Interviewer: Exposed aromatic and aliphatic side chains lie among polar and charged ones on this mostly helical site. A binder has to cover the oily patches without stripping water from polar groups and leaving them unpartnered. The target is a DUF2785 domain-containing protein from Oenococcus oeni.

Its sequence is: MSIVYLSSEKDFRGFVSGKGWEHTVAHGSDFLAASIRNPLFPLDMVDKSFKVFFYILNQLETAFVDNEEQRISFALISALESNKIIETEFVDYLLKLNESRWTSFSFSNQRSCYQMNVWICILQNAYFMLNQKFFLTRKTINKLIQNYYKKEGYAFSD

The starting minibinder, 78 residues long, is: MDMEKIRAKKDELLAQIDAVTTKREAVFALEDALRYLKNLFDEHENSPDKNNPEVQALIEEVASDLLEAGFDAVEKYS

The two are predicted to dock like this:
Amino acid sequence: MSIVYLSSEKDFRGFVSGKGWEHTVAHGSDFLAASIRNPLFPLDMVDKSFKVFFYILNQLETAFVDNEEQRISFALISALESNKIIETEFVDYLLKLNESRWTSFSFSNQRSCYQMNVWICILQNAYFMLNQKFFLTRKTINKLIQNYYKKEGYAFSD
Amino acid sequence: MDMEKIRAKKDELLAQIDAVTTKREAVFALEDALRYLKNLFDEHENSPDKNNPEVQALIEEVASDLLEAGFDAVEKYS
Repeated sequence: MSIVYLSSEKDFRGFVSGKGWEHTVAHGSDFLAASIRNPLFPLDMVDKSFKVFFYILNQLETAFVDNEEQRISFALISALESNKIIETEFVDYLLKLNESRWTSFSFSNQRSCYQMNVWICILQNAYFMLNQKFFLTRKTINKLIQNYYKKEGYAFSD
Repeated sequence: MDMEKIRAKKDELLAQIDAVTTKREAVFALEDALRYLKNLFDEHENSPDKNNPEVQALIEEVASDLLEAGFDAVEKYS
């Protein structure tokens, strides 16, 4: 496929949109979610799956505009929903990712604001997609989102 | 399922991953590997070879090798 209209899938992803790798991230997330749910998915790769999303999010220069967060959210919770990770370990990863996002965050750094917005959107989608039986995970996600609102000045407190 | 073709495709994707030199290339190579794995898993689920342990072992090996290499490439350039 030509470079003008994405001559290959790689060229398409990188050339036409100027955000081709974000679309790649969306497609990769869908492929990963499906793979994680397969019985032959190697369990020792679940940890690396979460780390890869962290690395990809650190590369973001702008916010997503085509619902990429929904696909990332679905991929993350697929490990929990398909019993490839126990709930307490999943919660520990969410807490580590959230702490890392706040460590990188600065109100004066526009890129870090975009990355935080993407992360919170991922949490919001995950909360509503996740089976309600995962009480600990849902409670944790809600706490992380509420803490974000408080830090942004959108909390009703006494 | 054609096991020799599966091994050849694994080697092709590993070579692509090995050749990446940028963050963008690493993400693209990982997506290509993930696309192949998703298709391989689907083909296996619909195959008369579904319960063949030799085929299962090959698919597990391919998944493990491609995911490890692809994830490591993204980490290296992050």

How do they meet?

Designer: The structures are computed, so every binding effect drawn from them is a prediction rather than a measurement. The binder's second helix runs along target T24, F31 and S35, while its third passes target L40, M45, K48 and Y55. Each variant is built from the best design so far, the incumbent, and compared with it.

Interviewer: Does F28->Q/D72->Q improve, impair or maintain binding?

Designer: It likely maintains it, by the predictions, so the starting design stays. Binder Q28 hydrogen-bonds to target T24, where the phenylalanine only rests against it, and binder E31 gains a hydrogen bond to target H27. Binder Q72 gives up the salt bridge to target K48. These effects may cancel, or each may matter little.

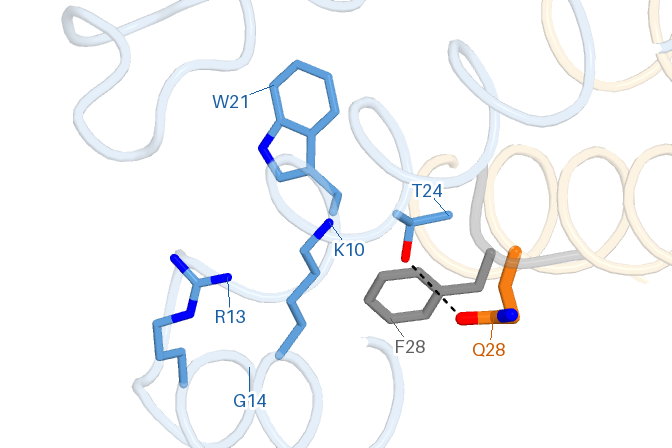
F28->Q is shown near target W21 and T24, with the old side chain gray, the new one orange and target residues blue. Each close-up shows one of several predicted models, with close polar atoms joined by dashes; the text goes by what most predictions agree on, which may be fewer bonds.

Interviewer: Would E75->D tighten or loosen the grip on the target?

Designer: Loosen it, in the model. Either acid, on the binder's third helix, lies against target Y55 and hydrogen-bonds to it, so the contacts don't explain the loss. Aspartate is one carbon shorter and may reach that partner less comfortably.

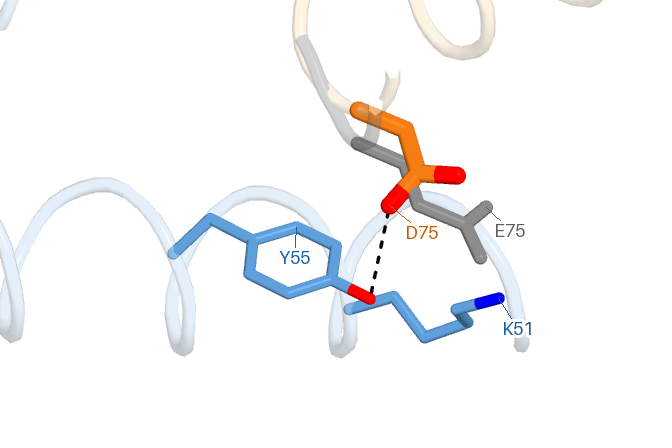
E75->D appears beside target K51 and Y55.

Interviewer: What's the verdict on V27->A/F71->Q?

Designer: Unfavourable, with weaker predicted binding. Binder F71 spans target M45, K48, S49 and V52. Glutamine hydrogen-bonds to S49 but no longer reaches M45. On the second helix, binder A27 meets target W21, whereas valine only grazes target T24. I suspect the lost aromatic surface, though the two changes aren't separated.

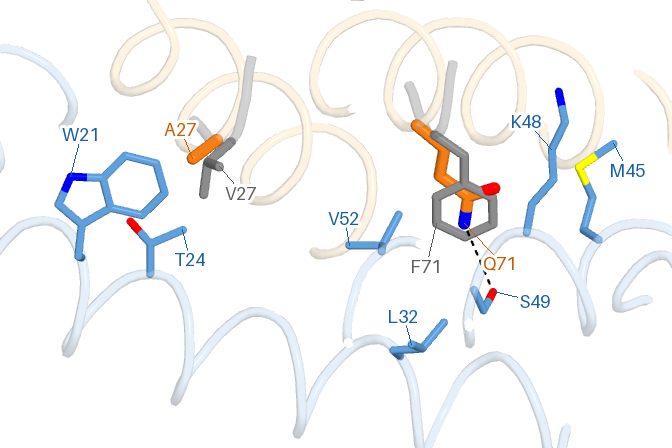
V27->A/F71->Q is drawn with target W21, T24, M45, K48, S49 and V52.

Interviewer: Does binding rise after L34->I/L37->I?

Designer: No, it is predicted to fall. Binder L34, midway along the second helix, nestles against target G28, F31 and L32, and isoleucine loses G28. Binder position 37 hardly reaches target S35 either way. Isoleucine branches closer to the backbone, which may suit the space over a glycine poorly, but either change could contribute.

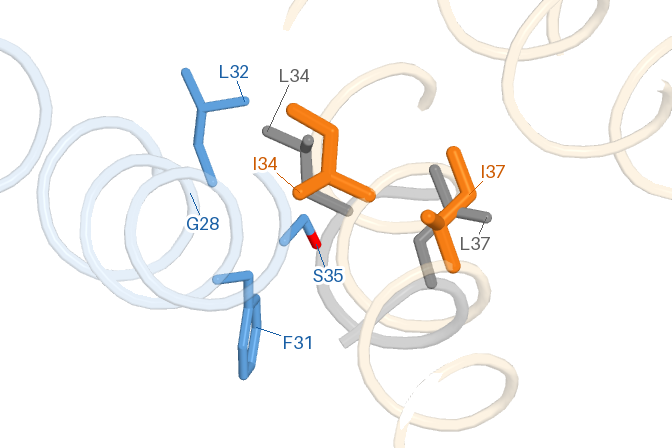
L34->I/L37->I faces target G28, F31, L32 and S35.

Interviewer: Tag the R35->I variant: better, worse or tie.

Designer: A predicted tie, so R35 stays. Both side chains lean on target F31, suggesting that this contact doesn't need arginine's charge. Binder V74 also picks up target I56, without evident benefit.

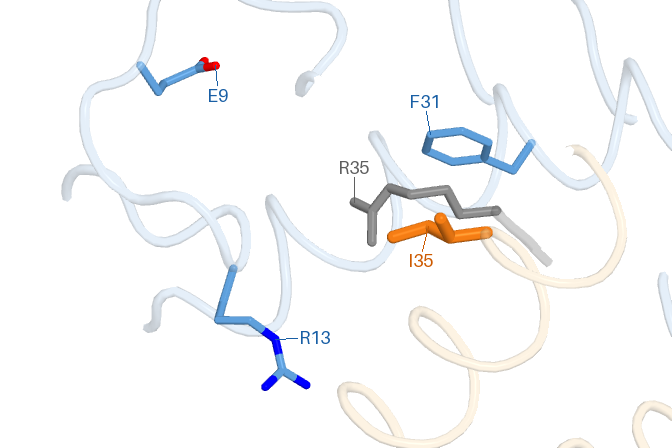
R35->I is shown with target E9, R13 and F31.

Interviewer: Estimate what F41->D does to binding.

Designer: It likely impairs it severely, going by the computation. Binder F41, late in the second helix, covers target S35, N38 and L40, where a helix gives way to a loop. With aspartate, the binder cannot be placed reliably, so its new contacts are unknown. A small charged group is plausibly a poor substitute for a broad ring beside a leucine.

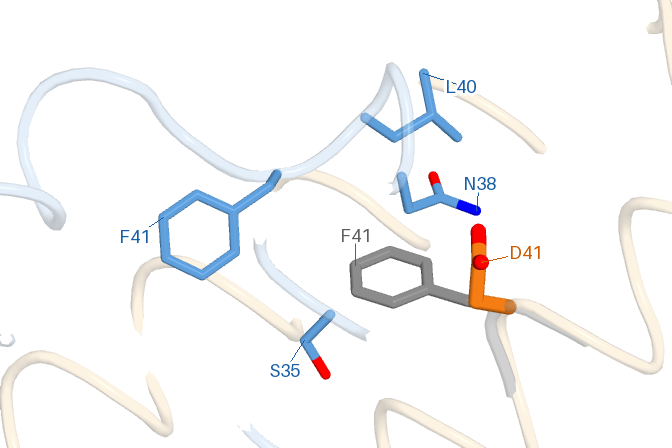
F41->D is laid onto the earlier design's pose, beside target S35, N38, L40 and F41.

Interviewer: Would E68->Y/S78->T tighten the hold or loosen it?

Designer: Neither, as modelled, and neither change is kept. Binder Y68 touches target M45 and K48, but the salt bridges from binder positions 68 and 72 to K48 both disappear. The binder's terminal residue moves from target Y55 to Q59, forming a backbone hydrogen bond, and binder E31 gains a hydrogen bond to target H27. The bridges seem dispensable or compensated.

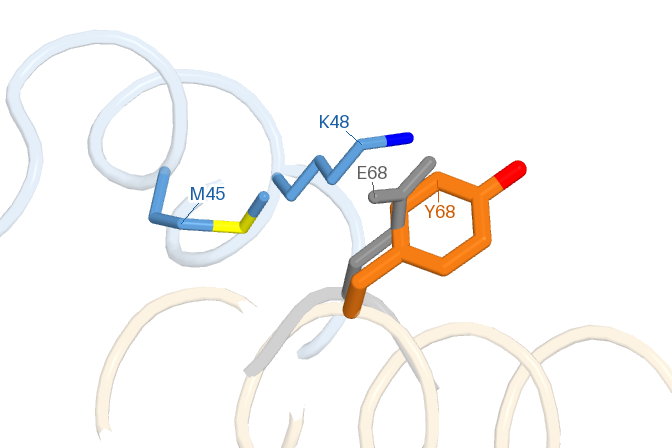
E68->Y sits next to target M45 and K48.

Interviewer: And the verdict on F28->D/E60->R?

Designer: Favourable: predicted binding improves, and this becomes the incumbent. Binder D28 replaces the ring's contact with a hydrogen bond to target T24, a natural pairing of carboxylate and hydroxyl. On the third helix, binder R60 lies against target L40, as glutamate does, while binder R24 gains contact with target G20. The hydrogen bond is a tempting explanation, but Q28 also makes one in a variant that only ties. Neither change can take the credit alone.

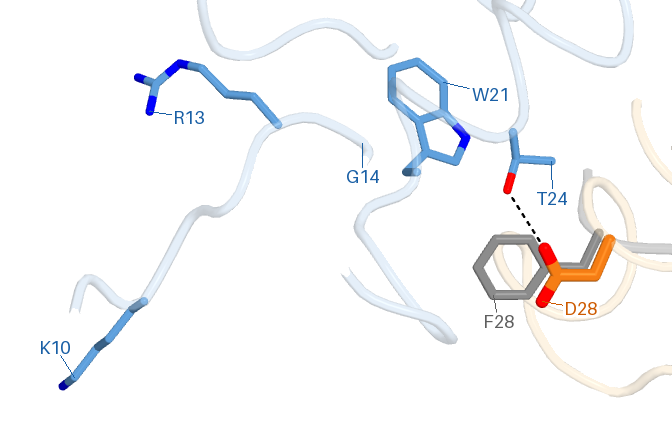
F28->D is drawn among target K10, R13, G14, W21 and T24.

Interviewer: From that incumbent, does binding rise after R35->L/K38->P?

Designer: No, computed binding falls sharply. Both positions still touch target F31, but proline loses the lysine's contact with target A34. Farther away, binder K23 lets go of target Q59, and binder R24 of target G20 and W21. Proline lacks the backbone hydrogen that a helix relies on, so distortion of the second helix is a reasonable inference, though leucine's part isn't isolated.

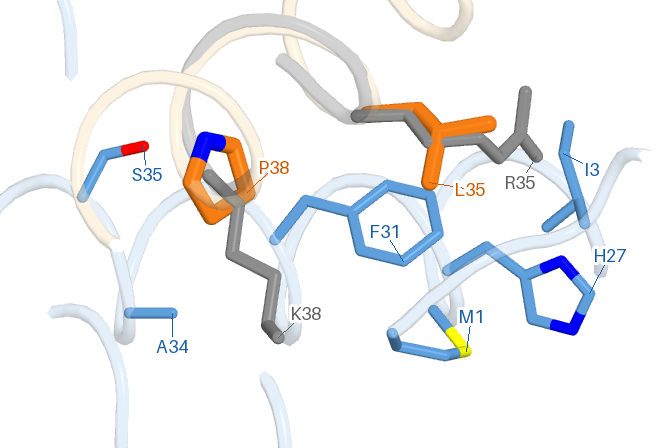
R35->L/K38->P appears with target H27, F31, A34 and S35.

Interviewer: Better, worse or tie for R24->F/R35->A?

Designer: A tie in the predictions, leaving the incumbent in place. Binder F24 keeps arginine's contact with target W21 but drops G20, and even alanine at binder position 35 reaches target F31. Putting a ring beside the tryptophan brings no net gain in this pairing.

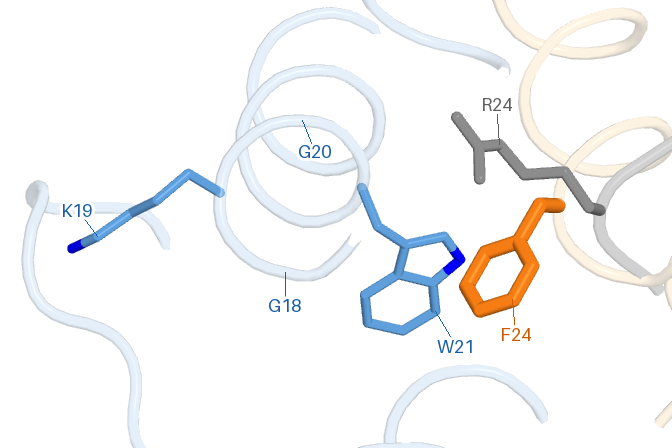
R24->F is shown beside target G18, K19, G20 and W21.

Interviewer: Is V27->D/F71->V likely to improve, impair or maintain binding?

Designer: It is expected to impair it. Binder V71 touches target K48 and K51, abandoning M45, S49 and V52. Binder D27 keeps target W21, leaves T24 and hydrogen-bonds to Y55. The whole binder shifts, losing its R24 contacts and the bond from its D28 to target T24. Replacing binder F71 again accompanies a loss, though again alongside a change at position 27.

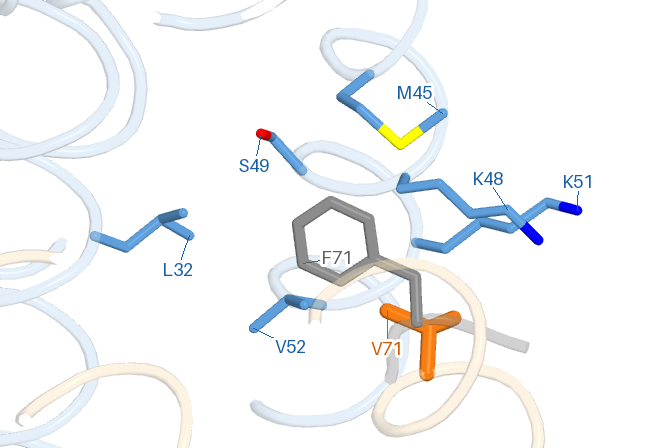
F71->V is drawn with target M45, K48, S49, K51 and V52.

Interviewer: Would R35->Q/E45->D tighten or loosen the grip?

Designer: Likely neither, the model says, so the incumbent stands. Binder Q35 preserves the contact with target F31. Binder D45 hydrogen-bonds to target N38, which glutamate scarcely reaches. Such a bond may earn little because both partners give up bonds to water to form it.

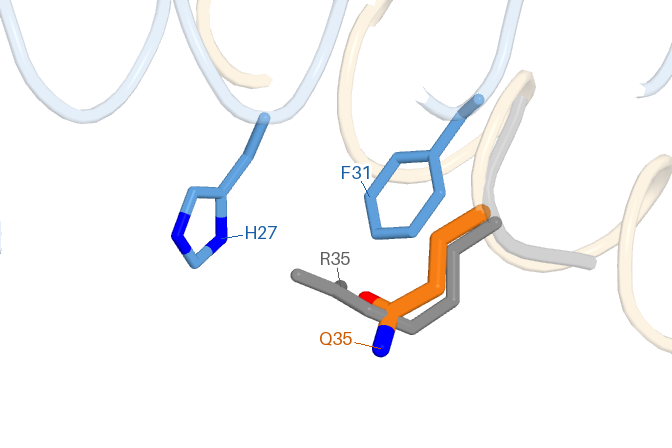
R35->Q appears next to target H27 and F31.

Interviewer: What's the verdict on H44->N?

Designer: Neutral. Predicted binding is unchanged, and H44 stays. Either residue, toward the end of the binder's second helix, only brushes target L40, so there is probably little to gain or lose by this swap.

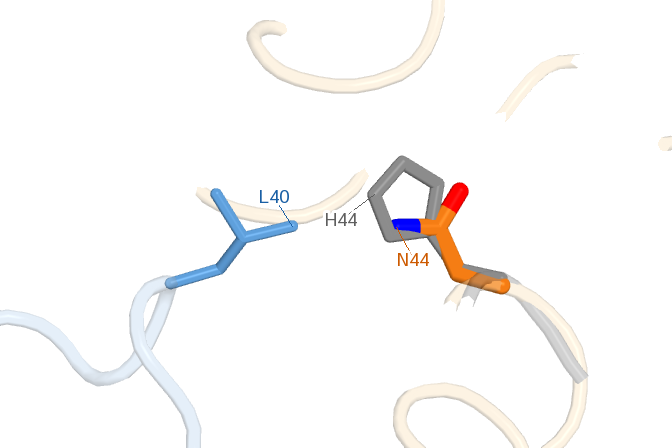
H44->N is shown near target L40.

Interviewer: Determine whether binding rises after L34->M.

Designer: No, it falls in the model. Methionine meets the same target residues as leucine, G28, F31 and L32, so the contacts offer no clear cause. Its more flexible chain may cost more to hold still. Together with the isoleucine variant, this suggests that shape matters here as well as hydrophobicity.

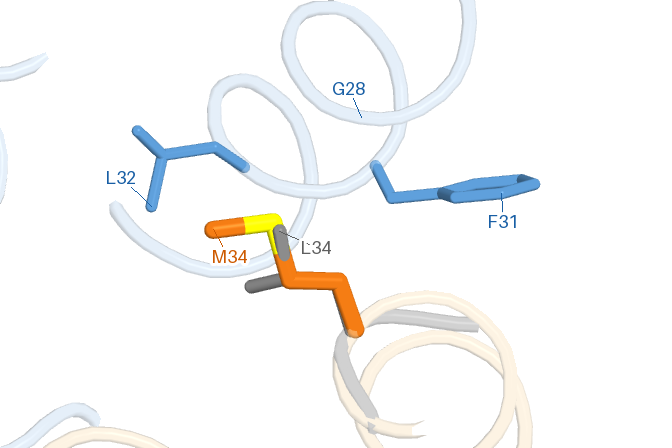
L34->M faces target G28, F31 and L32.

Interviewer: How would you tag R60->L: better, worse or tie?

Designer: Worse, by a large predicted margin. Binder R60 lies along target L40, whereas leucine touches target P42 instead. That small switch hardly explains so large a drop. Glutamate and arginine both reach L40, so the position may suit a long side chain whose charged tip can stay in water.

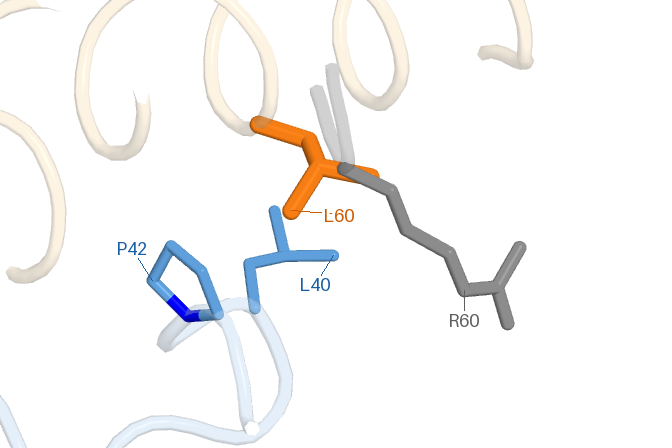
R60->L is drawn with target L40 and P42.

Interviewer: Estimate whether K23->F improves, impairs or maintains binding.

Designer: It likely improves it, according to the prediction, and joins D28 and R60 in the incumbent. Early in the binder's second helix, lysine touches only target Q59, while phenylalanine also engages target Y55 and I56. The ring plausibly buries nonpolar surface that lysine leaves uncovered. The gain comes despite the loss of binder E68's salt bridge to target K48.

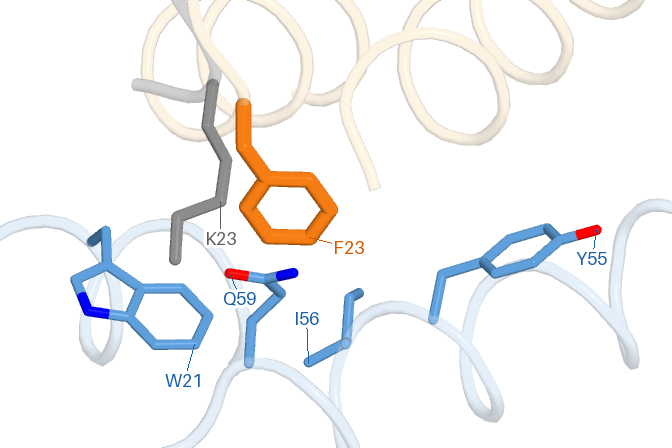
K23->F appears among target W21, Y55, I56 and Q59.

Interviewer: Would D28->G make that grip tighter or looser?

Designer: Neither is expected, so D28 stays. Glycine loses the hydrogen bond to target T24 and makes almost no contact there, while binder F23 gains target W21. The bond therefore looks inessential in this setting. That hints at a role for R60 in the earlier paired gain, without proving it.

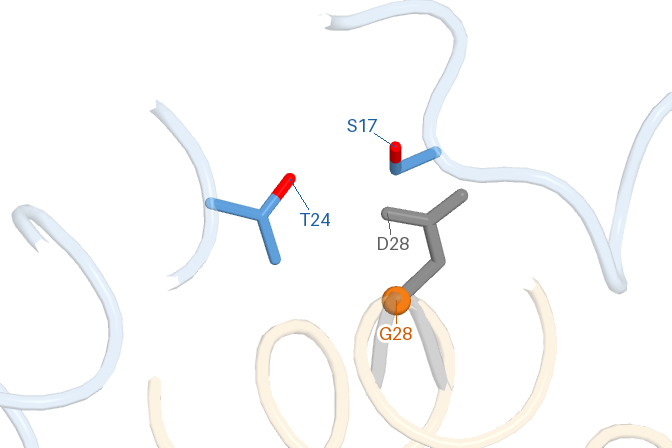
D28->G is shown near target S17 and T24, with the old binder laid onto the new pose.

Interviewer: Your verdict on L34->P/F71->K?

Designer: Unfavourable, with far weaker predicted binding. No trustworthy arrangement of the complex emerges, so I can't describe new contacts. Proline may disrupt the helix where binder L34 meets target G28, F31 and L32, while lysine brings a charge where binder F71 covers target M45 and V52. Either or both could be responsible.

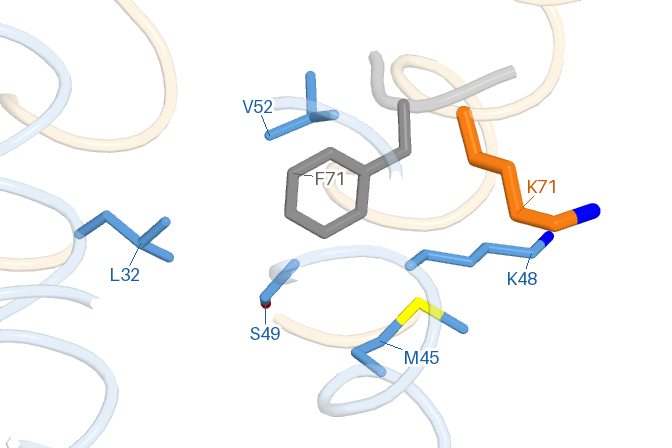
F71->K is laid onto the earlier design's pose, with target L32, M45, K48, S49 and V52.

Interviewer: Which design comes out best overall?

Designer: The one carrying K23->F/F28->D/E60->R. Its predicted binding is far better than the starting design's, and its interface is modelled with confidence.

Its sequence is: MDMEKIRAKKDELLAQIDAVTTFREAVDALEDALRYLKNLFDEHENSPDKNNPEVQALIREVASDLLEAGFDAVEKYS

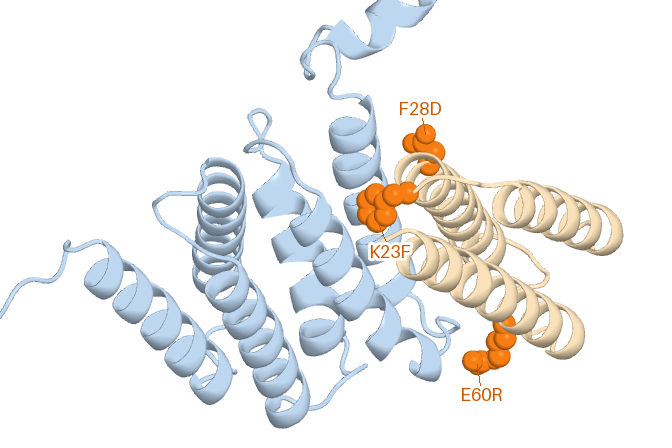
The whole final complex shows the target in pale blue and the binder in pale orange, with the side chains from K23->F/F28->D/E60->R as orange spheres.

Interviewer: What does this target want from a binder?

Designer: The predictions favour well-fitted hydrophobic side chains along both helices. Single changes support binder F23 against target Y55, I56 and Q59, binder L34 against target G28, F31 and L32, and binder F41 against target S35, N38 and L40. Binder F71 over target M45 and V52 also looks important, though that evidence comes only from paired changes. Around these, the predictions favour long charged side chains at two places: binder R60 along target L40, and binder E75 hydrogen-bonded to target Y55.

Binder positions 28, 35 and 44 appear tolerant, and an extra hydrogen bond doesn't reliably raise computed affinity. The predictions argue against proline within the second helix, shortening the acid at binder position 75, leucine at 60, and small or polar replacements for the rings at 41 and 71. At binder position 34, they favour leucine even over a similarly sized hydrophobic residue.